# Reshaping a minibinder against a CopG family protein

The starting design was a 74-residue minibinder that rested its first helix and third strand against the target, a ribbon-helix-helix protein of the CopG family from Sphingomonas.

Target sequence: MYYLAFVYDYPGGFGFVAPDVEGFTAHVETDDFSAAVSEARKVLAAHLTALLDAGGQLPRARSIKDLVAQPDLRPDFEEAITTVMLPALVSSGRTKRVNISLDENTIQLIDQAARERGLTRSAYVAEAAREFV

Starting binder sequence: MTLEEFKKIAKDHGRRELRFKGLNPDEEYKYIYKIDTVEDEETGEVDLHLTVYDAETGEVLVKFKLKGKVKKPN

Structure prediction before any mutation:
Amino acid sequence: MYYLAFVYDYPGGFGFVAPDVEGFTAHVETDDFSAAVSEARKVLAAHLTALLDAGGQLPRARSIKDLVAQPDLRPDFEEAITTVMLPALVSSGRTKRVNISLDENTIQLIDQAARERGLTRSAYVAEAAREFV
Amino acid sequence: MTLEEFKKIAKDHGRRELRFKGLNPDEEYKYIYKIDTVEDEETGEVDLHLTVYDAETGEVLVKFKLKGKVKKPN
């Protein structure tokens, strides 16, 4: 599931809001748009995790066709420099054991990368999966 | 950016959040904006908390936080 976010240009940075995610905002000070989106994604993930931890539910994600049809969002579509789709990535706060089958050389690469970062295998895999977009 | 610029960015987002709720942010008298900041003086990093209240009822309409970095004076 993905949420549409409006992106606003500011001197030296980008601002993000999502009409379907109440209280989510991000401001990222960079000229690198790709890095700004990556950071906004992390801020959104933290926001949604906190919402679930407080006993809430993930908000409904409206389609871009439904959002474009909303007249009260017209100023945001006109003012924003672009829109992006941000994934609804959340942490349950609980770990679950899973079994996976991978190529031996891939496992060796994962373990080497984890050691270089001072991480366990599972911590590296979780972080790498969050970074892959 | 300066702290004042960061607060203006926060208010821009507060106005957008009001609009997402079907409210008119241009009716300024209907809202009370409260901005609280906590600055790390060593790094210039600022945690900003914005709350927007209904001026008549005191109900919280918008609440969020932002992180940013501000330039120190001198």

Along the binder's helix, Ile9, Asp12 and Arg16 met target Tyr10, while Phe20 lay in a largely nonpolar patch around target Phe6, Val17 and Leu73. Binder Arg16 and Arg19 formed salt bridges with target Glu79 and Asp76, respectively. On the binder's strand, Phe64 and Leu66 leaned against the target near Thr25. All structures and outcomes described here were computed, and none was measured.

Each step applied one or more swaps to the current lead, the best design up to that point.

## Step 1: p.Phe20Met

The swap p.Phe20Met, in the binder's helix, was predicted to impair binding. Phenylalanine had touched target Phe6, Val17, Ala18, Pro19, Leu73 and Asp76, and methionine reached all of these except Ala18. The flexible chain may have filled this patch less well than the ring in this setting. The starting design remained the current lead.

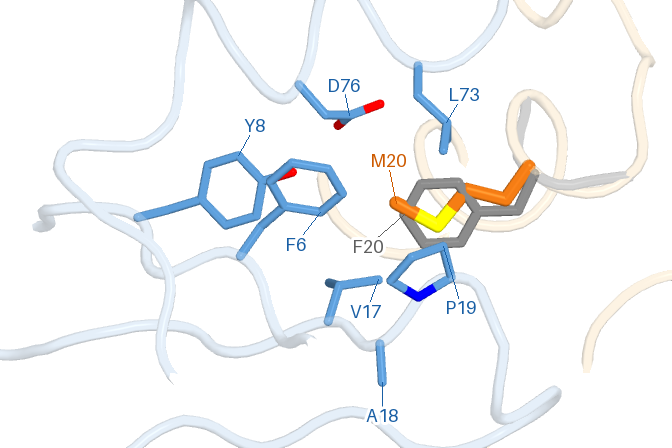
The p.Phe20Met swap, with the old side chain in gray, the new one in orange and target residues including Phe6, Val17 and Leu73 in blue. Only one of the repeated predictions is pictured each time, with dashes for its possible hydrogen bonds; the discussion ignores those that don't recur across predictions.

## Step 2: p.Arg19Ser

With p.Arg19Ser in the helix, the design was expected to be a much weaker binder. Arginine had rested on target Pro75 and paired with Asp76, whereas the variant could not be placed reliably on the target. Short, neutral serine probably could not replace either interaction, and the swap was dropped.

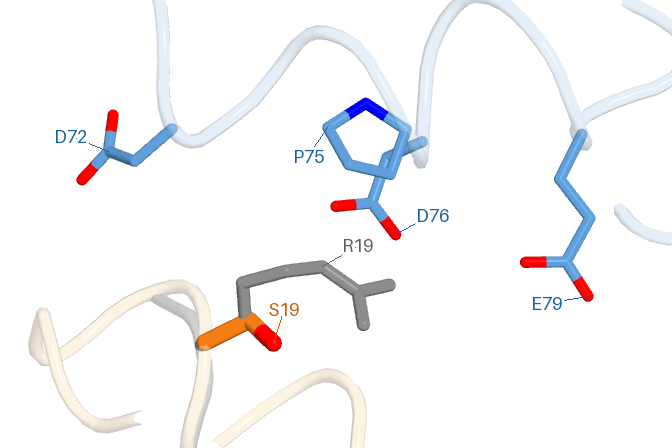
The p.Arg19Ser variant laid onto the earlier design's pose, near target Pro75, Asp76 and Glu79.

## Step 3: p.Arg16His, p.Glu17Pro and p.Lys69Ser

Together, p.Arg16His and p.Glu17Pro in the helix and p.Lys69Ser in the third strand were predicted to impair binding severely. Binder Arg16 had engaged target Tyr8, Tyr10 and Glu79, Glu17 had hydrogen-bonded to the backbone of target Gly23, and Lys69 had made a backbone hydrogen bond to target Glu29.

No dependable complex emerged. Histidine lacks arginine's reach and proline tends to disrupt helices, but the loss could not be assigned to any single swap. None was kept.

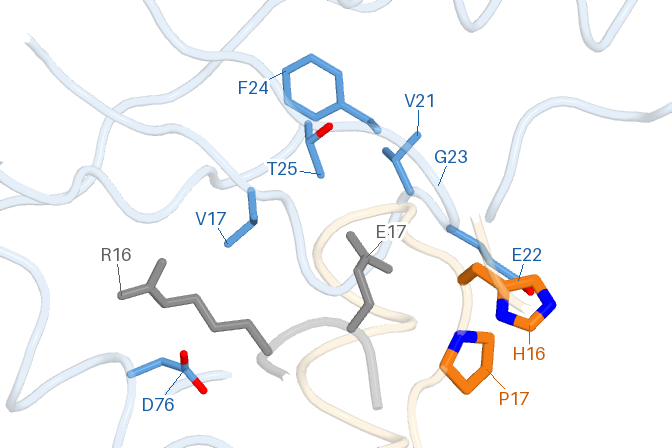
The p.Arg16His and p.Glu17Pro swaps overlaid on the earlier pose, with target Val17, Gly23 and Asp76.

## Step 4: p.Leu66Ile

Predicted binding was essentially unchanged by p.Leu66Ile in the third strand. Leucine had touched target Thr25 and Ala26. Isoleucine kept only Thr25, while binder Arg16 picked up a contact with target Val17. The site appeared to tolerate another aliphatic side chain of the same size, but with no clear gain, Leu66 stayed.

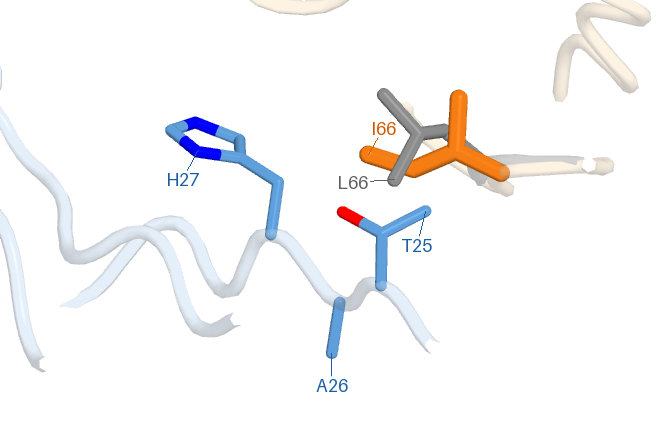
The p.Leu66Ile swap beside target Thr25, Ala26 and His27.

## Step 5: p.Arg16Val

The helix swap p.Arg16Val was expected to give a far weaker binder. Arginine had lain against target Tyr8, hydrogen-bonded to Tyr10 and formed a salt bridge with Glu79. Valine's side chain can make neither polar interaction, which may explain why the variant had no well-defined position on the target. Arg16 was retained.

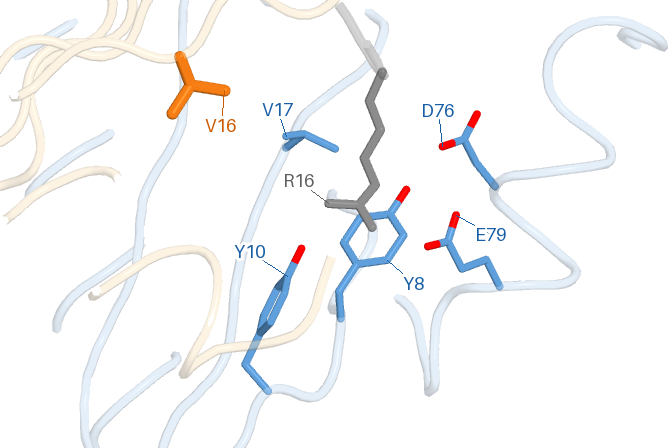
The p.Arg16Val variant superimposed on the earlier pose, near target Tyr8, Tyr10 and Glu79.

## Step 6: p.Arg16Leu

At the same position, p.Arg16Leu was predicted to impair binding sharply. The variant's placement was again uncertain, and it was discarded. Leucine suits a helix better than valine does, so poor helix formation seemed an unlikely explanation for both results. The shared loss of arginine's charge, length and hydrogen bonding was more plausible.

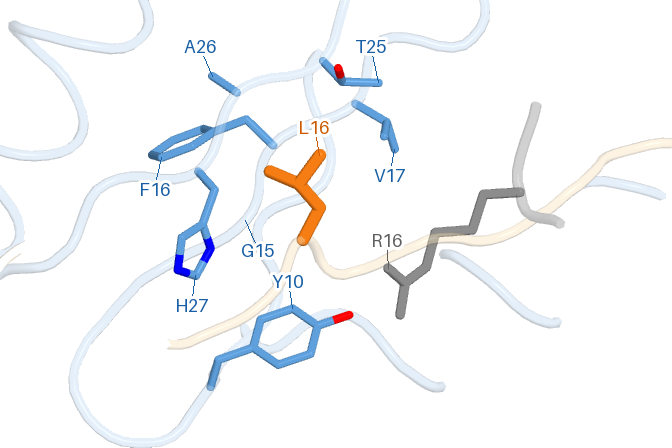
The p.Arg16Leu variant set onto the earlier pose, with target Tyr10, Val17 and Thr25.

## Step 7: p.Glu17Arg

Reversing a charge in the helix with p.Glu17Arg was predicted to improve binding. Glutamate had hydrogen-bonded to the backbone of target Gly23, whereas arginine bonded to the backbone at Ala18, Val21 and Phe24. Its guanidinium group can donate hydrogen bonds to several carbonyl oxygens at once, which probably suited this target loop.

Elsewhere, salt bridges appeared between binder Arg16 and target Asp76 and between binder Arg19 and target Glu79, although binder Phe20 lost touch with target Ala18. This variant became the current lead.

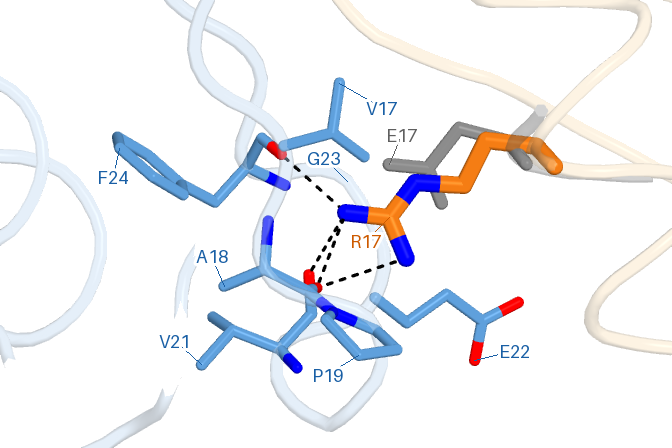
The p.Glu17Arg swap with target Ala18, Val21, Gly23 and Phe24.

## Step 8: p.His13Ile

A design carrying p.His13Ile in the helix was expected to be a stronger binder. Histidine had contacted target Tyr8, Gly15, Val17 and Thr25. Isoleucine kept Val17 and Thr25 and exchanged the others for Tyr10, suggesting that a compact nonpolar side chain matched this surface better.

New packing also arose nearby, with binder Ile9 against target Pro11, binder Asp12 against target Tyr10, and binder Arg16 against target Asp76. The swap joined Arg17 in the current lead.

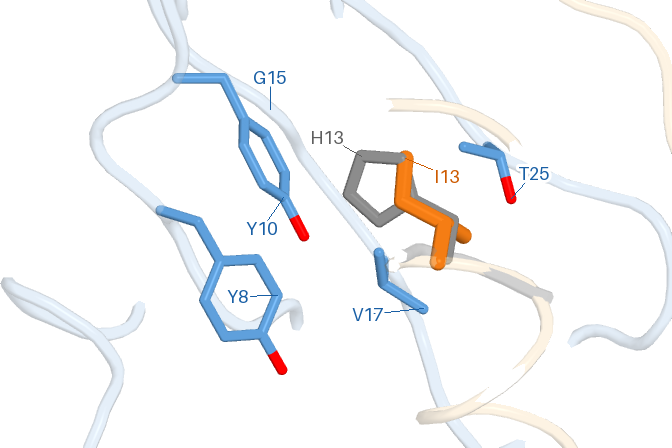
The p.His13Ile swap among target Tyr8, Tyr10, Gly15, Val17 and Thr25.

## Step 9: p.Gly22Val

In the loop after the helix, p.Gly22Val was predicted to impair binding greatly. Glycine had only grazed target Asp72, so its contacts did not explain why the variant lacked a credible bound arrangement. The loop may have needed glycine's backbone freedom, or had little room for a side chain. Gly22 stayed.

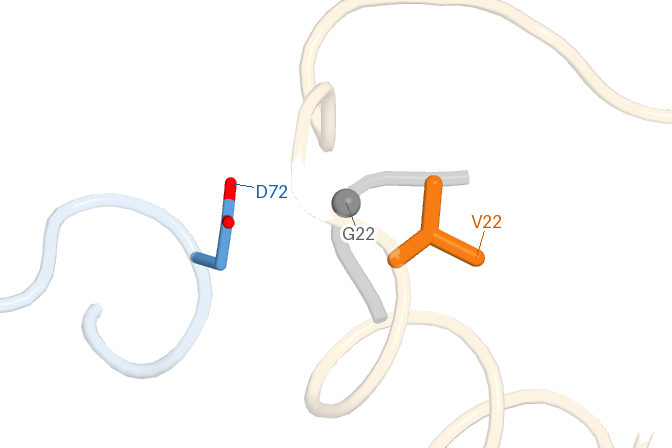
The p.Gly22Val variant laid over the earlier pose, next to target Asp72.

## Step 10: p.Phe20Met, p.Lys34Glu and p.Lys65Ile

Combining p.Phe20Met in the helix, p.Lys34Glu in the first strand and p.Lys65Ile in the third was predicted to improve binding. Met20 kept phenylalanine's contacts with target Phe6, Val17, Pro19, Leu73 and Asp76. Both before and after, position 34 had no persistent contact with the target, and position 65 only brushed target Gly23 and Thr25.

The shifts lay elsewhere. Binder Met1 gained a backbone hydrogen bond to target Glu29 as binder Lys69 lost its own, and binder Leu66 reached target His27. Binder Ile13 and Arg16 stopped packing against target Thr25 and Asp76, respectively.

These contacts gave no clear explanation. Methionine alone had been unfavorable in step 1, so either its companions or the changed background may have mattered. All three swaps were carried forward, with none earning individual credit.

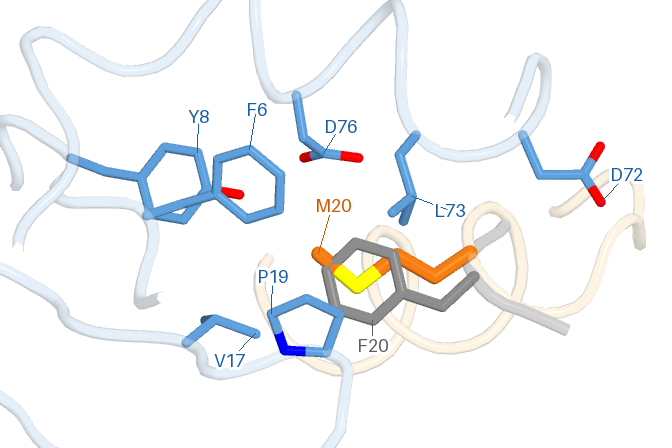
The p.Phe20Met swap with target Phe6, Val17, Pro19, Leu73 and Asp76.

## Step 11: p.Met1Thr, p.Asp12Ser and p.Phe64Met

The swaps p.Met1Thr at the amino terminus, p.Asp12Ser in the helix and p.Phe64Met in the third strand were expected to yield a much weaker binder. Met1 had touched target His27 and made a backbone hydrogen bond to Glu29, while threonine bonded to Glu29 and the backbone of target Pro11. Ser12 scarcely reached target Tyr10, which aspartate had both packed against and hydrogen-bonded to. Met64 preserved the contacts with target Gly23 and Thr25.

Binder Ile13 also lost target Val17, and binder Leu66 lost target Ala26 and His27. Looser packing may have outweighed the new polar contacts, though no swap could be singled out. The set was rejected.

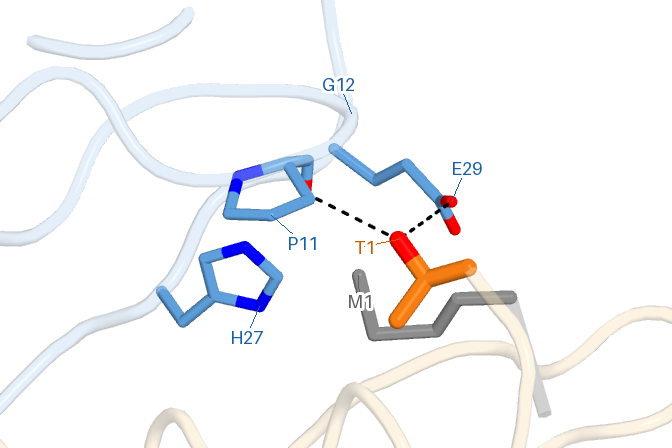
The p.Met1Thr swap near target Pro11, Gly12, His27 and Glu29.

## Step 12: p.Ile13Met, p.Arg19Leu and p.Gly22Arg

Introducing p.Ile13Met and p.Arg19Leu in the helix with p.Gly22Arg in the following loop was predicted to impair binding drastically. Ile13 had rested on target Tyr10 and Val17, Arg19 had engaged target Pro75, Asp76 and Glu79, and Gly22 had skimmed target Asp72. The new complex was too uncertain to interpret. Steps 2 and 9 made positions 19 and 22 plausible contributors, but these particular swaps were not tested separately. The current lead stood.

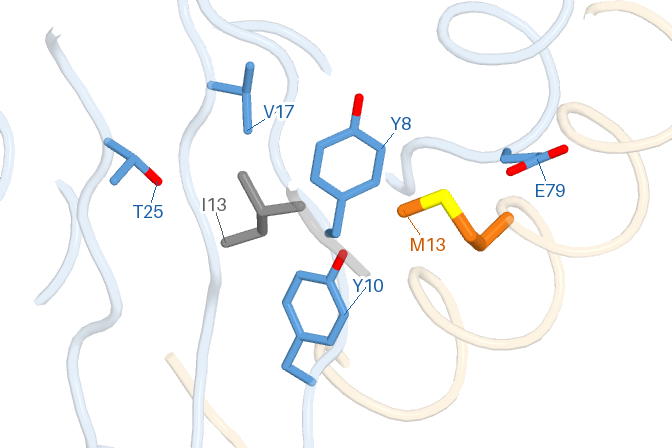
The p.Ile13Met swap overlaid on the earlier pose, with target Tyr10, Val17 and Thr25.

## Step 13: p.Arg19Glu

With p.Arg19Glu in the helix, a weaker binder was expected. Glutamate still touched target Pro75, but it lost the salt bridges to Asp76 and Glu79 and brought a negative charge close to Asp76. Lost attraction and added repulsion probably both contributed, although charge alone did not explain why serine had cost more in the starting design. Arg19 was kept.

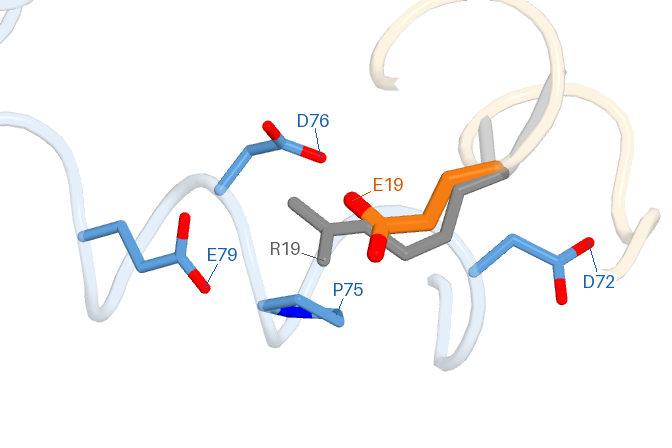
The p.Arg19Glu swap facing target Asp72, Pro75, Asp76 and Glu79.

## Step 14: p.Arg16Trp

Placing a large aromatic group in the helix through p.Arg16Trp was predicted to impair binding severely. In the current lead, Arg16 paired with both Asp76 and Glu79 of the target while contacting Tyr8 and Tyr10. The variant gave no trustworthy complex and was set aside. Bulk apparently could not stand in for a flexible, positively charged side chain.

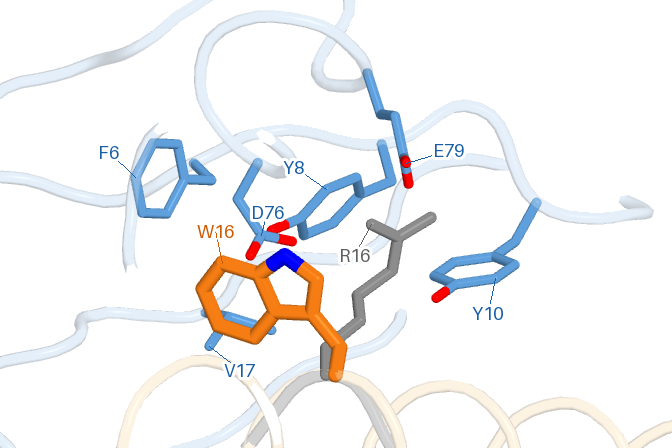
The p.Arg16Trp variant superimposed on the earlier pose, among target Tyr8, Tyr10, Asp76 and Glu79.

## Step 15: p.Leu66His

The strand swap p.Leu66His was expected to produce a weaker binder. Leucine had spanned target Thr25, Ala26 and His27, but histidine touched only His27. Binder Ile9 also lost target His27, while binder Met1 gained target Pro11. A flat, polar ring seemed to cover this target strand less well than an aliphatic chain, and Leu66 remained.

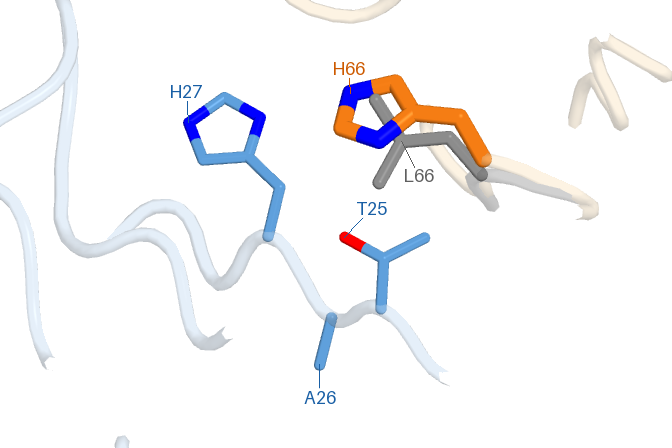
The p.Leu66His swap alongside target Thr25, Ala26 and His27.

## Step 16: p.Leu66Pro

At the same site, p.Leu66Pro was predicted to impair binding greatly. Leucine's packing across target Thr25, Ala26 and His27 shrank to a glancing contact with Thr25. Binder Lys67 gained backbone-to-backbone hydrogen bonds with target Thr25 and His27, and binder Ile13 regained Thr25. These additions apparently could not offset the lost packing or any strain from proline in a strand, and the swap was not adopted.

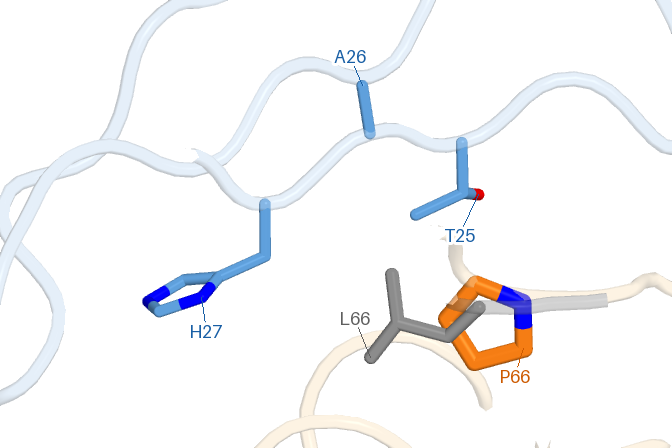
The p.Leu66Pro swap with target Thr25, Ala26 and His27.

## Step 17: p.Arg16Tyr

The helix variant p.Arg16Tyr was expected to be a far weaker binder. It could not be positioned with any certainty. Tyrosine can pack and hydrogen-bond, but it cannot reproduce arginine's salt bridges to target Asp76 and Glu79. As with the other replacements here, the missing charge was a likely cause, and the current lead was unchanged.

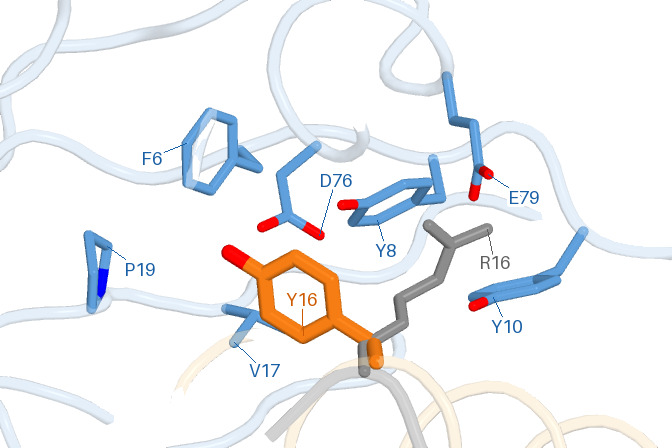
The p.Arg16Tyr variant laid onto the earlier pose, near target Tyr8, Tyr10, Asp76 and Glu79.

## The resulting design

The best design overall came from step 10 and carried p.His13Ile, p.Glu17Arg, p.Phe20Met, p.Lys34Glu and p.Lys65Ile. It was expected to be a far stronger binder than the starting design, and its interface was modelled with confidence.

Final binder sequence: MTLEEFKKIAKDIGRRRLRMKGLNPDEEYKYIYEIDTVEDEETGEVDLHLTVYDAETGEVLVKFILKGKVKKPN

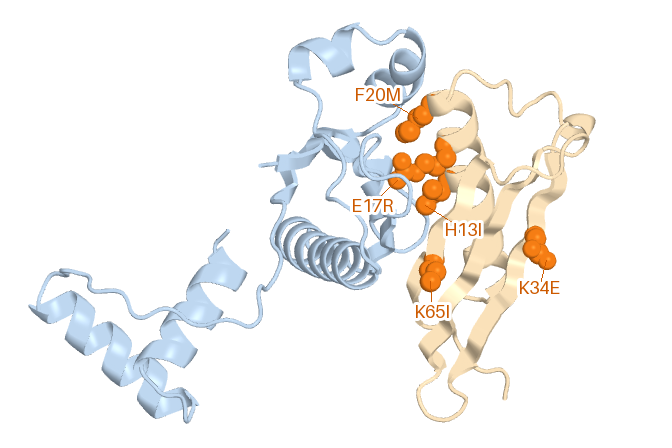
The whole final complex, with the target in pale blue, the binder in pale orange and the side chains that differ from the start as orange spheres.

## What this target wanted from a binder

The predictions favored a helix bearing arginines at binder positions 16, 17 and 19. Arg16 and Arg19 paired with the target's acidic Asp76 and Glu79, with Arg16 also engaging target Tyr8 and Tyr10. Arg17 supplied hydrogen bonds to the target backbone at Ala18, Val21 and Phe24.

Beside these, the predictions favored nonpolar packing: isoleucine at binder position 13 against target Tyr10 and Val17, and leucine or isoleucine at position 66 near target Thr25. Position 20 held a large hydrophobic side chain, with methionine succeeding only in combination. Binder Met1, Ile9, Asp12 and Phe64 completed the interface, though none was varied alone.

The changes to avoid, by these predictions, were aliphatic or aromatic replacements for binder Arg16, serine or glutamate at position 19, histidine or proline at position 66, and added bulk at Gly22, a residue that appeared to matter despite hardly meeting the target.